Antibody Fv design against bacterial molybdopterin synthase catalytic subunit

Target sequence: MFVLTTKAINEIEIPPLLKSLNNGGIVLFEGVVRNHNEGRAVRSLEYECFNEMAQLEGDAIINDAFLKFGIKHIYAIHRYGHLELGEVALRVAVSAPHRTEAFFVCQFVIDEIKRRVPIWKKEHYVEGASDWVACHSCGGPHP

Starting Fv: VH: QITLKESGPTLVKPTQTLTLTCTFSGFSLSANAPMVSWIRQPPGKALEWLALIFRRDRYLNNPSLKSRLTVTKDTSKNQVVLTMTNMDPVDTATYYCARQRRPGYIDYWGQGTLVTVSS VL: DIQMTQSPSSLSTSVGDRVTITCRASQGKSNYLAWYQQKPGKAPKLLIYEASNLASGVASRFSGSGSGTDFTFTISSLQPEDVATYFCQQGGKNGVTFGQGTKLEIK

Predicted complex (target, then binder):
């Protein structure tokens, strides 16, 4: 399951389907807003996305993970809009029979989200100008 | 200098399939290519967004037209292609391709090509 | 999805007058709204992005403001070459949405 939200992620419960007694490994990753980026102090962060395209790519990533690893119990949620320092931007939870699969799948999902999902971020620096950076690009969305 | 140019037929008969090509200069449709939108404008009417293509040939289309539209890209030719099936006289419009920077704006437009649908 | 409503639909005024055009979004998604100028027979041209940022090479008499659902485009002193149709645009949930346009004429 891949979810986009403007709501604070820490107030959202992980779906019950990840609380399976048949799976012995649960991995949780959280990407949080830091107070610095590339040596500059950060005041806050903002995300913009193409909601429908982001949902389509996110769903495709979950399906790819199932086809590659045989793991169904995957929950990913990405926040968009304005975030304060310390707030969760991305949460990925994976439940699998054993820890090795849970870690591999979690890393795969995170890496594919950052590579494929059309999300842009803007660091609001304490000092100096800010600009939008594509999360989904190796070289950014610019020529 | 960044430019976009639409090419294709200017006259199409009802029920035929329209194929339009957008050719880019000044930037590449490589793996880091920007998003490209197709937009149309019937004579004297408002702009209507048709579709947008993203990485890995992912595209979105206007829900009102979704079954009629296909968008593909050819990175070797630096081109994006719109295919629209079952053309009708109400589809007579100027068709634009455009470089979409983010959901919030387009920075470069093609000159447009008028497509007339009539018997 | 988000509907963009422009007011007025047409406007006739004199050279040198201040012109104001408004755009209202049916939902408050973001402040990422653009304004375009379209002269007869021509493609649209970007004037304003991110509600208030002037695009490169655009005259300083053009400006934009607003946030949430209500956005304003202003020409501080109308010039003859400003006769055009003006459109607002925002990213929607299911794609890209344009306002219906405002035709600006000189009286």
């Amino acid at each position: 399951m891949f979810v986009l939200t403007t709501k604070a992620i820490n107030e959202i419960e992980i779906p019950p389907l990840l609380k399976s007694l048949n799976n012995g490994g649960i991995v949780l990753f959280e990407g949080v807003v830091r107070n610095h980026n590339e040596g500059r102090a950060v005041r806050s962060l903002e995300y913009e996305c193409f909601n429908e395209m982001a949902q389509l790519e996110g769903d495709a990533i979950i399906n790819d993970a199932f086809l590659k690893f045989g793991i169904k119990h995957i929950y990913a949620i990405h926040r968009y809009g304005h975030l304060e320092l310390g707030e969760v931007a991305l949460r990925v939870a994976v439940s699998a029979p054993h820890r090795t699969e849970a870690f591999f799948v979690c890393q795969f999902v995170i890496d594919e989200i950052k590579r494929r999902v059309p999300i842009w971020k803007k660091e609001h620096y304490v000092e100096g100008a800010s600009d939008w950076v594509a999360c989904h690009s190796c070289g950014g969305p610019h020529p | 200098q960044i430019t976009l140019k639409e090419s294709g037929p200017t006259l199409v008969k009802p029920t035929q399939t329209l194929t339009l090509t957008c050719t880019f200069s000044g930037f590449s449709l490589s793996a880091n290519a920007p998003m490209v939108s197709w937009i149309r404008q019937p004579p004297g009417k408002a702009l209507e967004w048709l579709a947008l293509i993203f990485r890995r040939d992912r595209y979105l289309n206007n829900p009102s037209l979704k079954s009629r539209l296909t968008v593909t890209k050819d990175t070797s030719k630096n081109q994006v292609v719109l295919t629209m099936t079952n053309m009708d006289p109400v589809d007579t419009a100027t068709y634009y391709c455009a470089r979409q920077r983010r959901p919030g704006y387009i920075d470069y437009w093609g000159q447009g090509t008028l497509v007339t649908v009539s018997s | 999805d988000i509907q963009m409503t422009q007011s007025p639909s047409s406007l006739s005024t004199s050279v040198g007058d201040r012109v104001t055009i408004t755009c209202r979004a049916s939902q408050g998604k973001s402040n990422y709204l653009a304004w375009y100028q379209q002269k007869p027979g021509k493609a649209p041209k970007l004037l304003i992005y991110e509600a208030s940022n002037l695009a490169s090479g655009v005259a300083s008499r053009f400006s934009g403001s607003g946030s949430g659902t209500d956005f304003t485009f202003t020409i501080s002193s109308l010039q003859p070459e400003d006769v055009a149709t003006y459109f607002c645009q925002q990213g929607g949930k299911n794609g890209v949405t344009f306002g219906q346009g405002t035709k600006l004429e000189i009286k």

The site on this catalytic subunit combines a hydrophobic group (F50, M53, L56, P118, W120, W132) with acidic E48, E52 and E57, the basic helical pair R115 and R116, and loop residue H136. Binder residues are marked heavy or light, and all others belong to the target. Numbering is sequential along each chain. All structures and changes in binding described here are computed, not measured.

Round 1. With heavy N32M/R102F, predicted binding is about unchanged from the starting design, which remains the incumbent. The start has no reliable docked pose, so there are no earlier contacts to compare. In the variant, heavy M32 in CDR-H1 lies against R116 and H136, and heavy F102 in CDR-H3 meets E48, F50, W120 and W132, with no clear benefit.

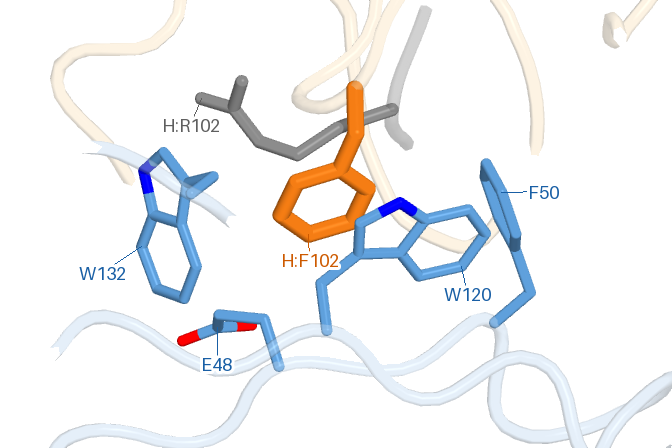
Heavy R102F is shown with target E48, F50, W120 and W132, the old side chain in gray, the new in orange and the target residues in blue. Each close-up shows one of several predicted models, with close polar atoms joined by dashes; a bond that most other predictions lack is treated as absent in the text.

Round 2. I'd call heavy R99P a predicted loser for binding. Neither version docks convincingly, so contacts offer no explanation. Proline may restrict the backbone at the base of CDR-H3.

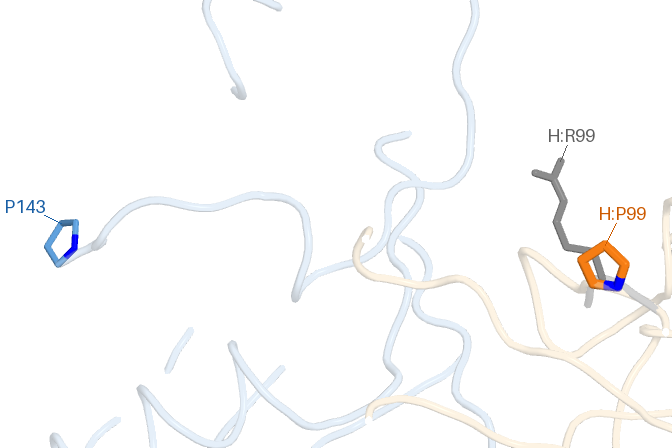
Heavy R99P is shown with target P143.

Round 3. After heavy R102L/light E50D, expected affinity is about the same. The pair removes a charge from CDR-H3 and shortens an acid in CDR-L2, but the pose stays uncertain and neither is kept.

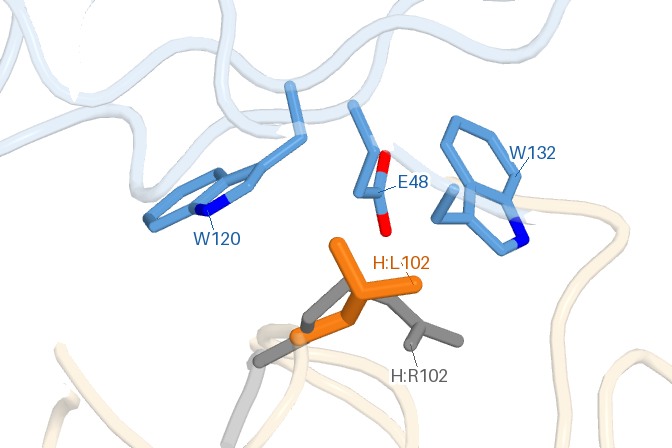
Heavy R102L is shown with target E48, W120 and W132.

Round 4. With heavy P103S, predicted binding deteriorates. There is no dependable pose to inspect, though serine may loosen a CDR-H3 shape that proline supports.

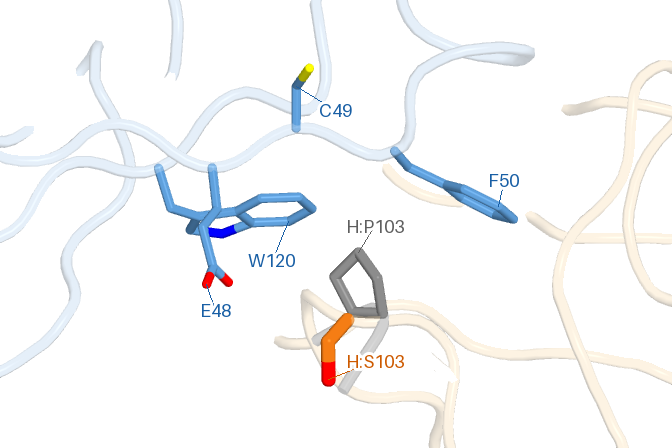
Heavy P103S is shown with target E48, C49, F50 and W120.

Round 5. I'd call heavy P103E a loser for modelled binding, again without a settled pose. Both a small polar residue and an acid fall short here, suggesting that proline's rigidity or nonpolar ring matters.

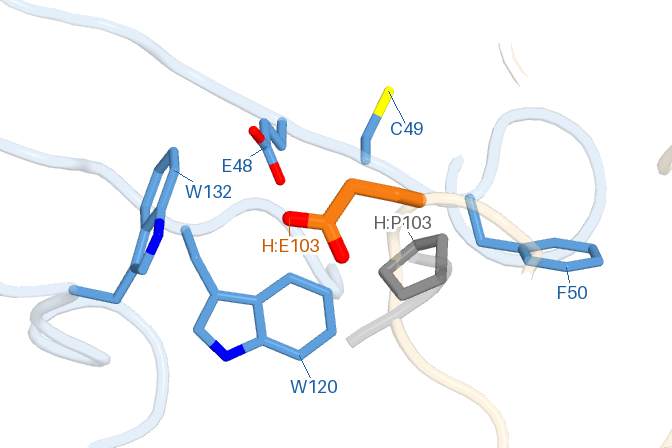
Heavy P103E is shown with target E48, F50, W120 and W132.

Round 6. After heavy F54Y, predicted affinity is higher, and this becomes the incumbent. The Fv now has a defined pose, with the CDR-H2 tyrosine resting against M53, E57, R116 and P118 and hydrogen bonding to the R116 backbone. Only a hydroxyl is added, so that bond plausibly fixes the ring in place.

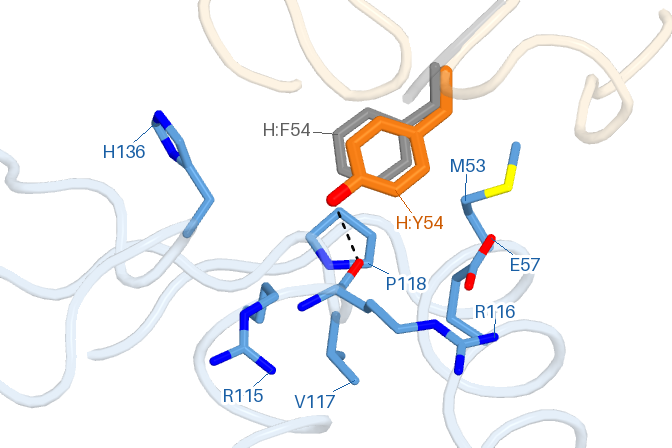
Heavy F54Y is shown with target M53, E57, R116 and P118.

Round 7. With light Y32R/G95P, computed binding improves, and both are carried forward. In CDR-L1, light Y32 bonds to the Y47 backbone and touches E48 and W132. Arginine bonds to the C49 backbone instead and stays against E48, whose charge probably suits it. In CDR-L3, light G95 only grazes F50, and proline makes no lasting contact. Light N94 gains a hydrogen bond to E52, while heavy P103 and heavy G104 lose contacts with E48 and light E50 loses its salt bridge to K122. Neither substitution can be credited alone.

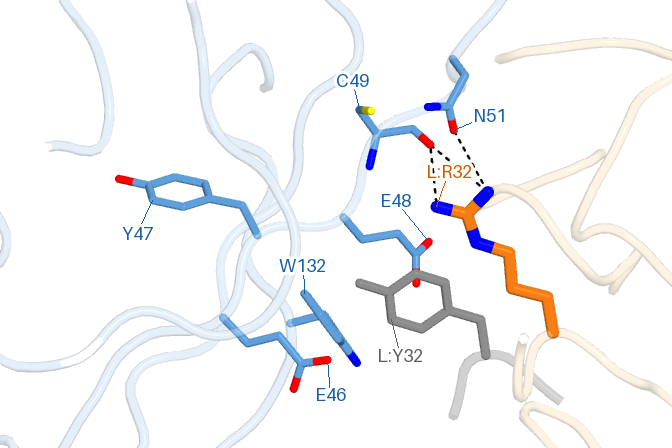
Light Y32R is shown with target Y47, E48, C49 and W132.

Round 8. I'd call heavy N32P/R58Q a predicted loser by a wide margin, and the pose becomes unreliable. In the incumbent, heavy N32 merely brushes S137, whereas heavy R58 in CDR-H2 lies along M53, L56 and E57 and forms a salt bridge with E57. Glutamine cannot supply that charge pairing, which may outweigh any relief of repulsion from nearby R116.

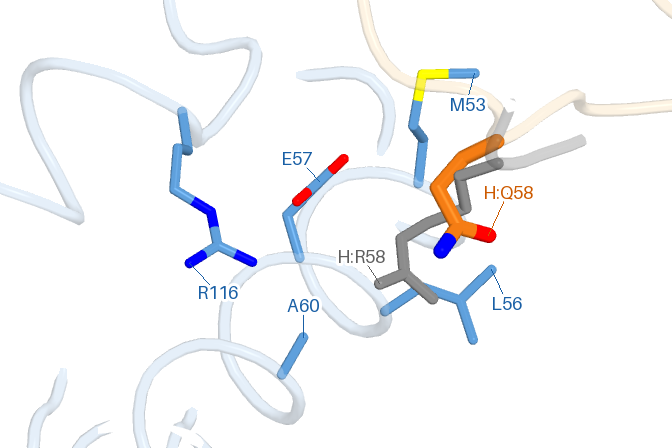
Heavy R58Q is shown with target M53, L56, E57 and R116.

Round 9. After heavy N32P alone, expected affinity is lower. Proline turns a glancing contact with S137 into packing against H136 and S137, so contacts do not explain the loss; strain in CDR-H1 might. The drop is smaller than in round 8, suggesting that heavy R58Q adds harm there.

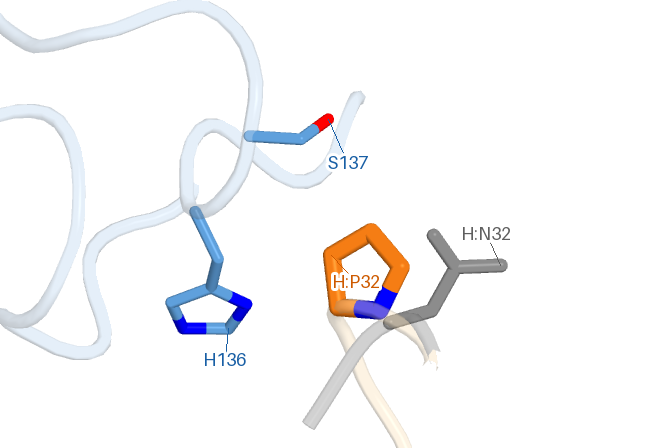
Heavy N32P is shown with target H136 and S137.

Round 10. With heavy R55H/light E50I, predicted binding deteriorates sharply, leaving no trustworthy pose. In the incumbent, heavy R55 in CDR-H2 bonds to the R115 backbone and leans on R116, while light E50 bonds to W132. Each sits near a like charge, R115 and E48 respectively, but their hydrogen bonds may be worth more than that repulsion costs. The two effects cannot be separated.

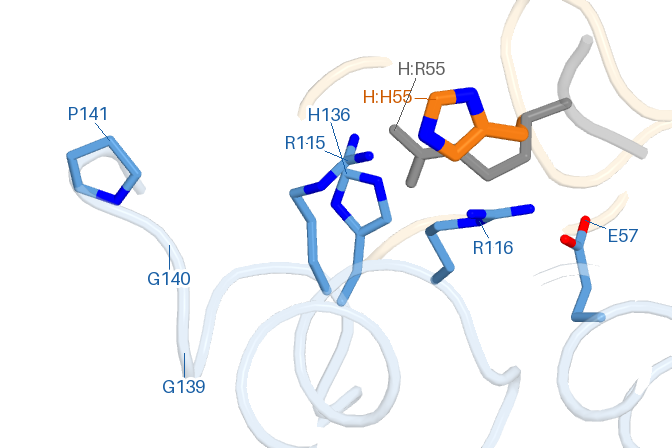
Heavy R55H is shown with target R115, R116 and H136.

Round 11. I'd call heavy R102V/light N94H a loser for computed binding, and its placement is uncertain. Heavy R102 forms a salt bridge with E48 and lies against W120 and W132, and valine has neither its charge nor its reach. Histidine may also disturb the bond from light N94 to E52, so either substitution could be responsible.

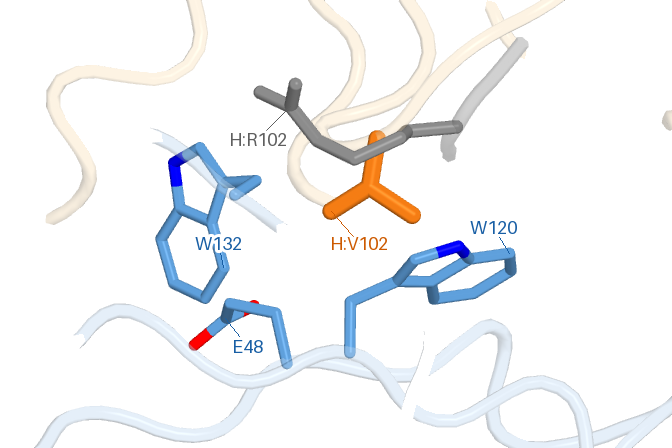
Heavy R102V is shown with target E48, W120 and W132.

Round 12. After heavy G104S, modelled affinity is essentially the same, and the incumbent stands. Neither glycine nor serine keeps a steady contact with the target from this CDR-H3 position. Neighboring heavy P103 regains contact with E48, to no evident advantage.

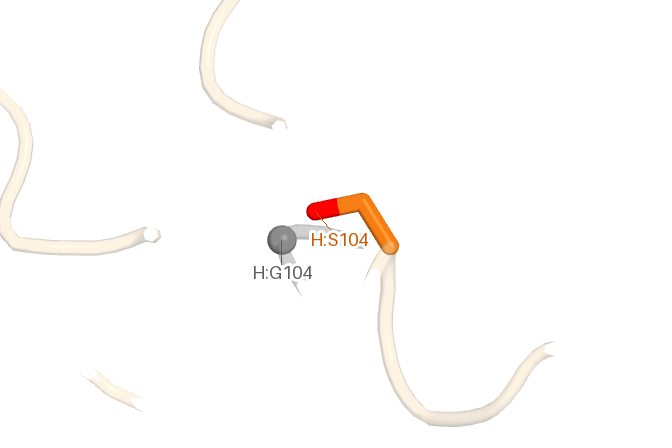
Heavy G104S is shown with no target residue near enough to draw.

Round 13. With heavy R56T/light N94S, predicted binding improves greatly, and both join the incumbent. In CDR-H2, heavy R56 holds a positive charge near R115 and R116. Threonine removes it, hydrogen bonds to E57 and fits against E57 and R116. Light S94 keeps the bond to E52 with a shorter side chain. Heavy R55 also gains packing and a hydrogen bond with H136 and escapes the charge of R115, while the heavy R101 backbone bonds to W120. Reduced repulsion is a plausible cause, though the gain belongs to the pair.

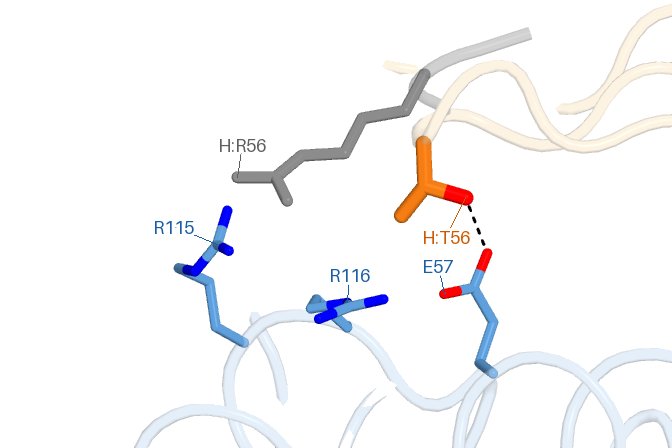
Heavy R56T is shown with target E57, R115 and R116.

Round 14. I'd call heavy R55W a big loser for predicted binding. Tryptophan keeps the R115 backbone bond and spreads across R115, R116, V117, P118 and H136, but gives up arginine's hydrogen bond to H136. Heavy S30 and heavy N32 gain hydrogen bonds, while heavy R101 loses its bond to W120 and heavy P103 leaves E48. The bulky ring may shift the Fv at the expense of CDR-H3.

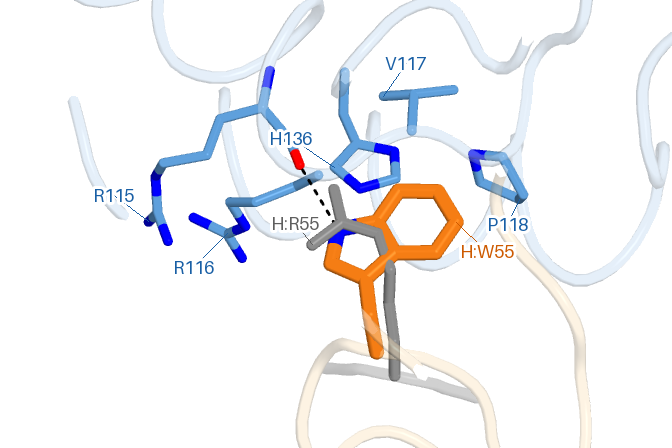
Heavy R55W is shown with target R115, R116, V117, P118 and H136.

The best design comes from round 13 and carries heavy F54Y/R56T and light Y32R/N94S/G95P. It is predicted to bind far better than the start, with a confidently modelled interface.

Final Fv: VH: QITLKESGPTLVKPTQTLTLTCTFSGFSLSANAPMVSWIRQPPGKALEWLALIYRTDRYLNNPSLKSRLTVTKDTSKNQVVLTMTNMDPVDTATYYCARQRRPGYIDYWGQGTLVTVSS VL: DIQMTQSPSSLSTSVGDRVTITCRASQGKSNRLAWYQQKPGKAPKLLIYEASNLASGVASRFSGSGSGTDFTFTISSLQPEDVATYFCQQGGKSPVTFGQGTKLEIK

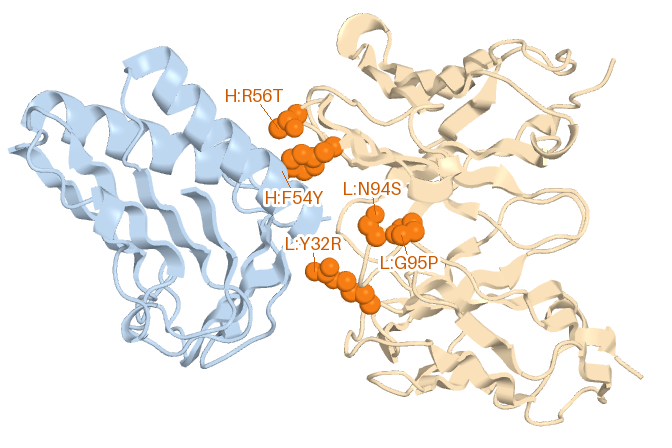
The final complex is shown with the target in pale blue, the binder in pale orange and the side chains that differ from the start as orange spheres.

The predictions favor a CDR-H2 that combines packing with specific polar bonds: tyrosine at heavy 54 for the R116 backbone, arginine at heavy 55 for the R115 backbone and H136, a small neutral hydrogen bonder at heavy 56, and arginine at heavy 58 for E57. Heavy M35, heavy L52 and heavy L60, all untested, provide nonpolar cover for F50. In CDR-H3, proline at heavy 103 meets F50 and W120, and heavy 102 seems to suit a sizable side chain that reaches W120 and W132. The favored light chain offers arginine at 32 beside E48 and serine at 94 for E52, although both come from paired substitutions.

The same predictions argue against proline at heavy 32 or 99, serine or glutamate at heavy 103, tryptophan at heavy 55 and, probably, positive charge at heavy 56. Extra contacts alone do not ensure better predicted binding.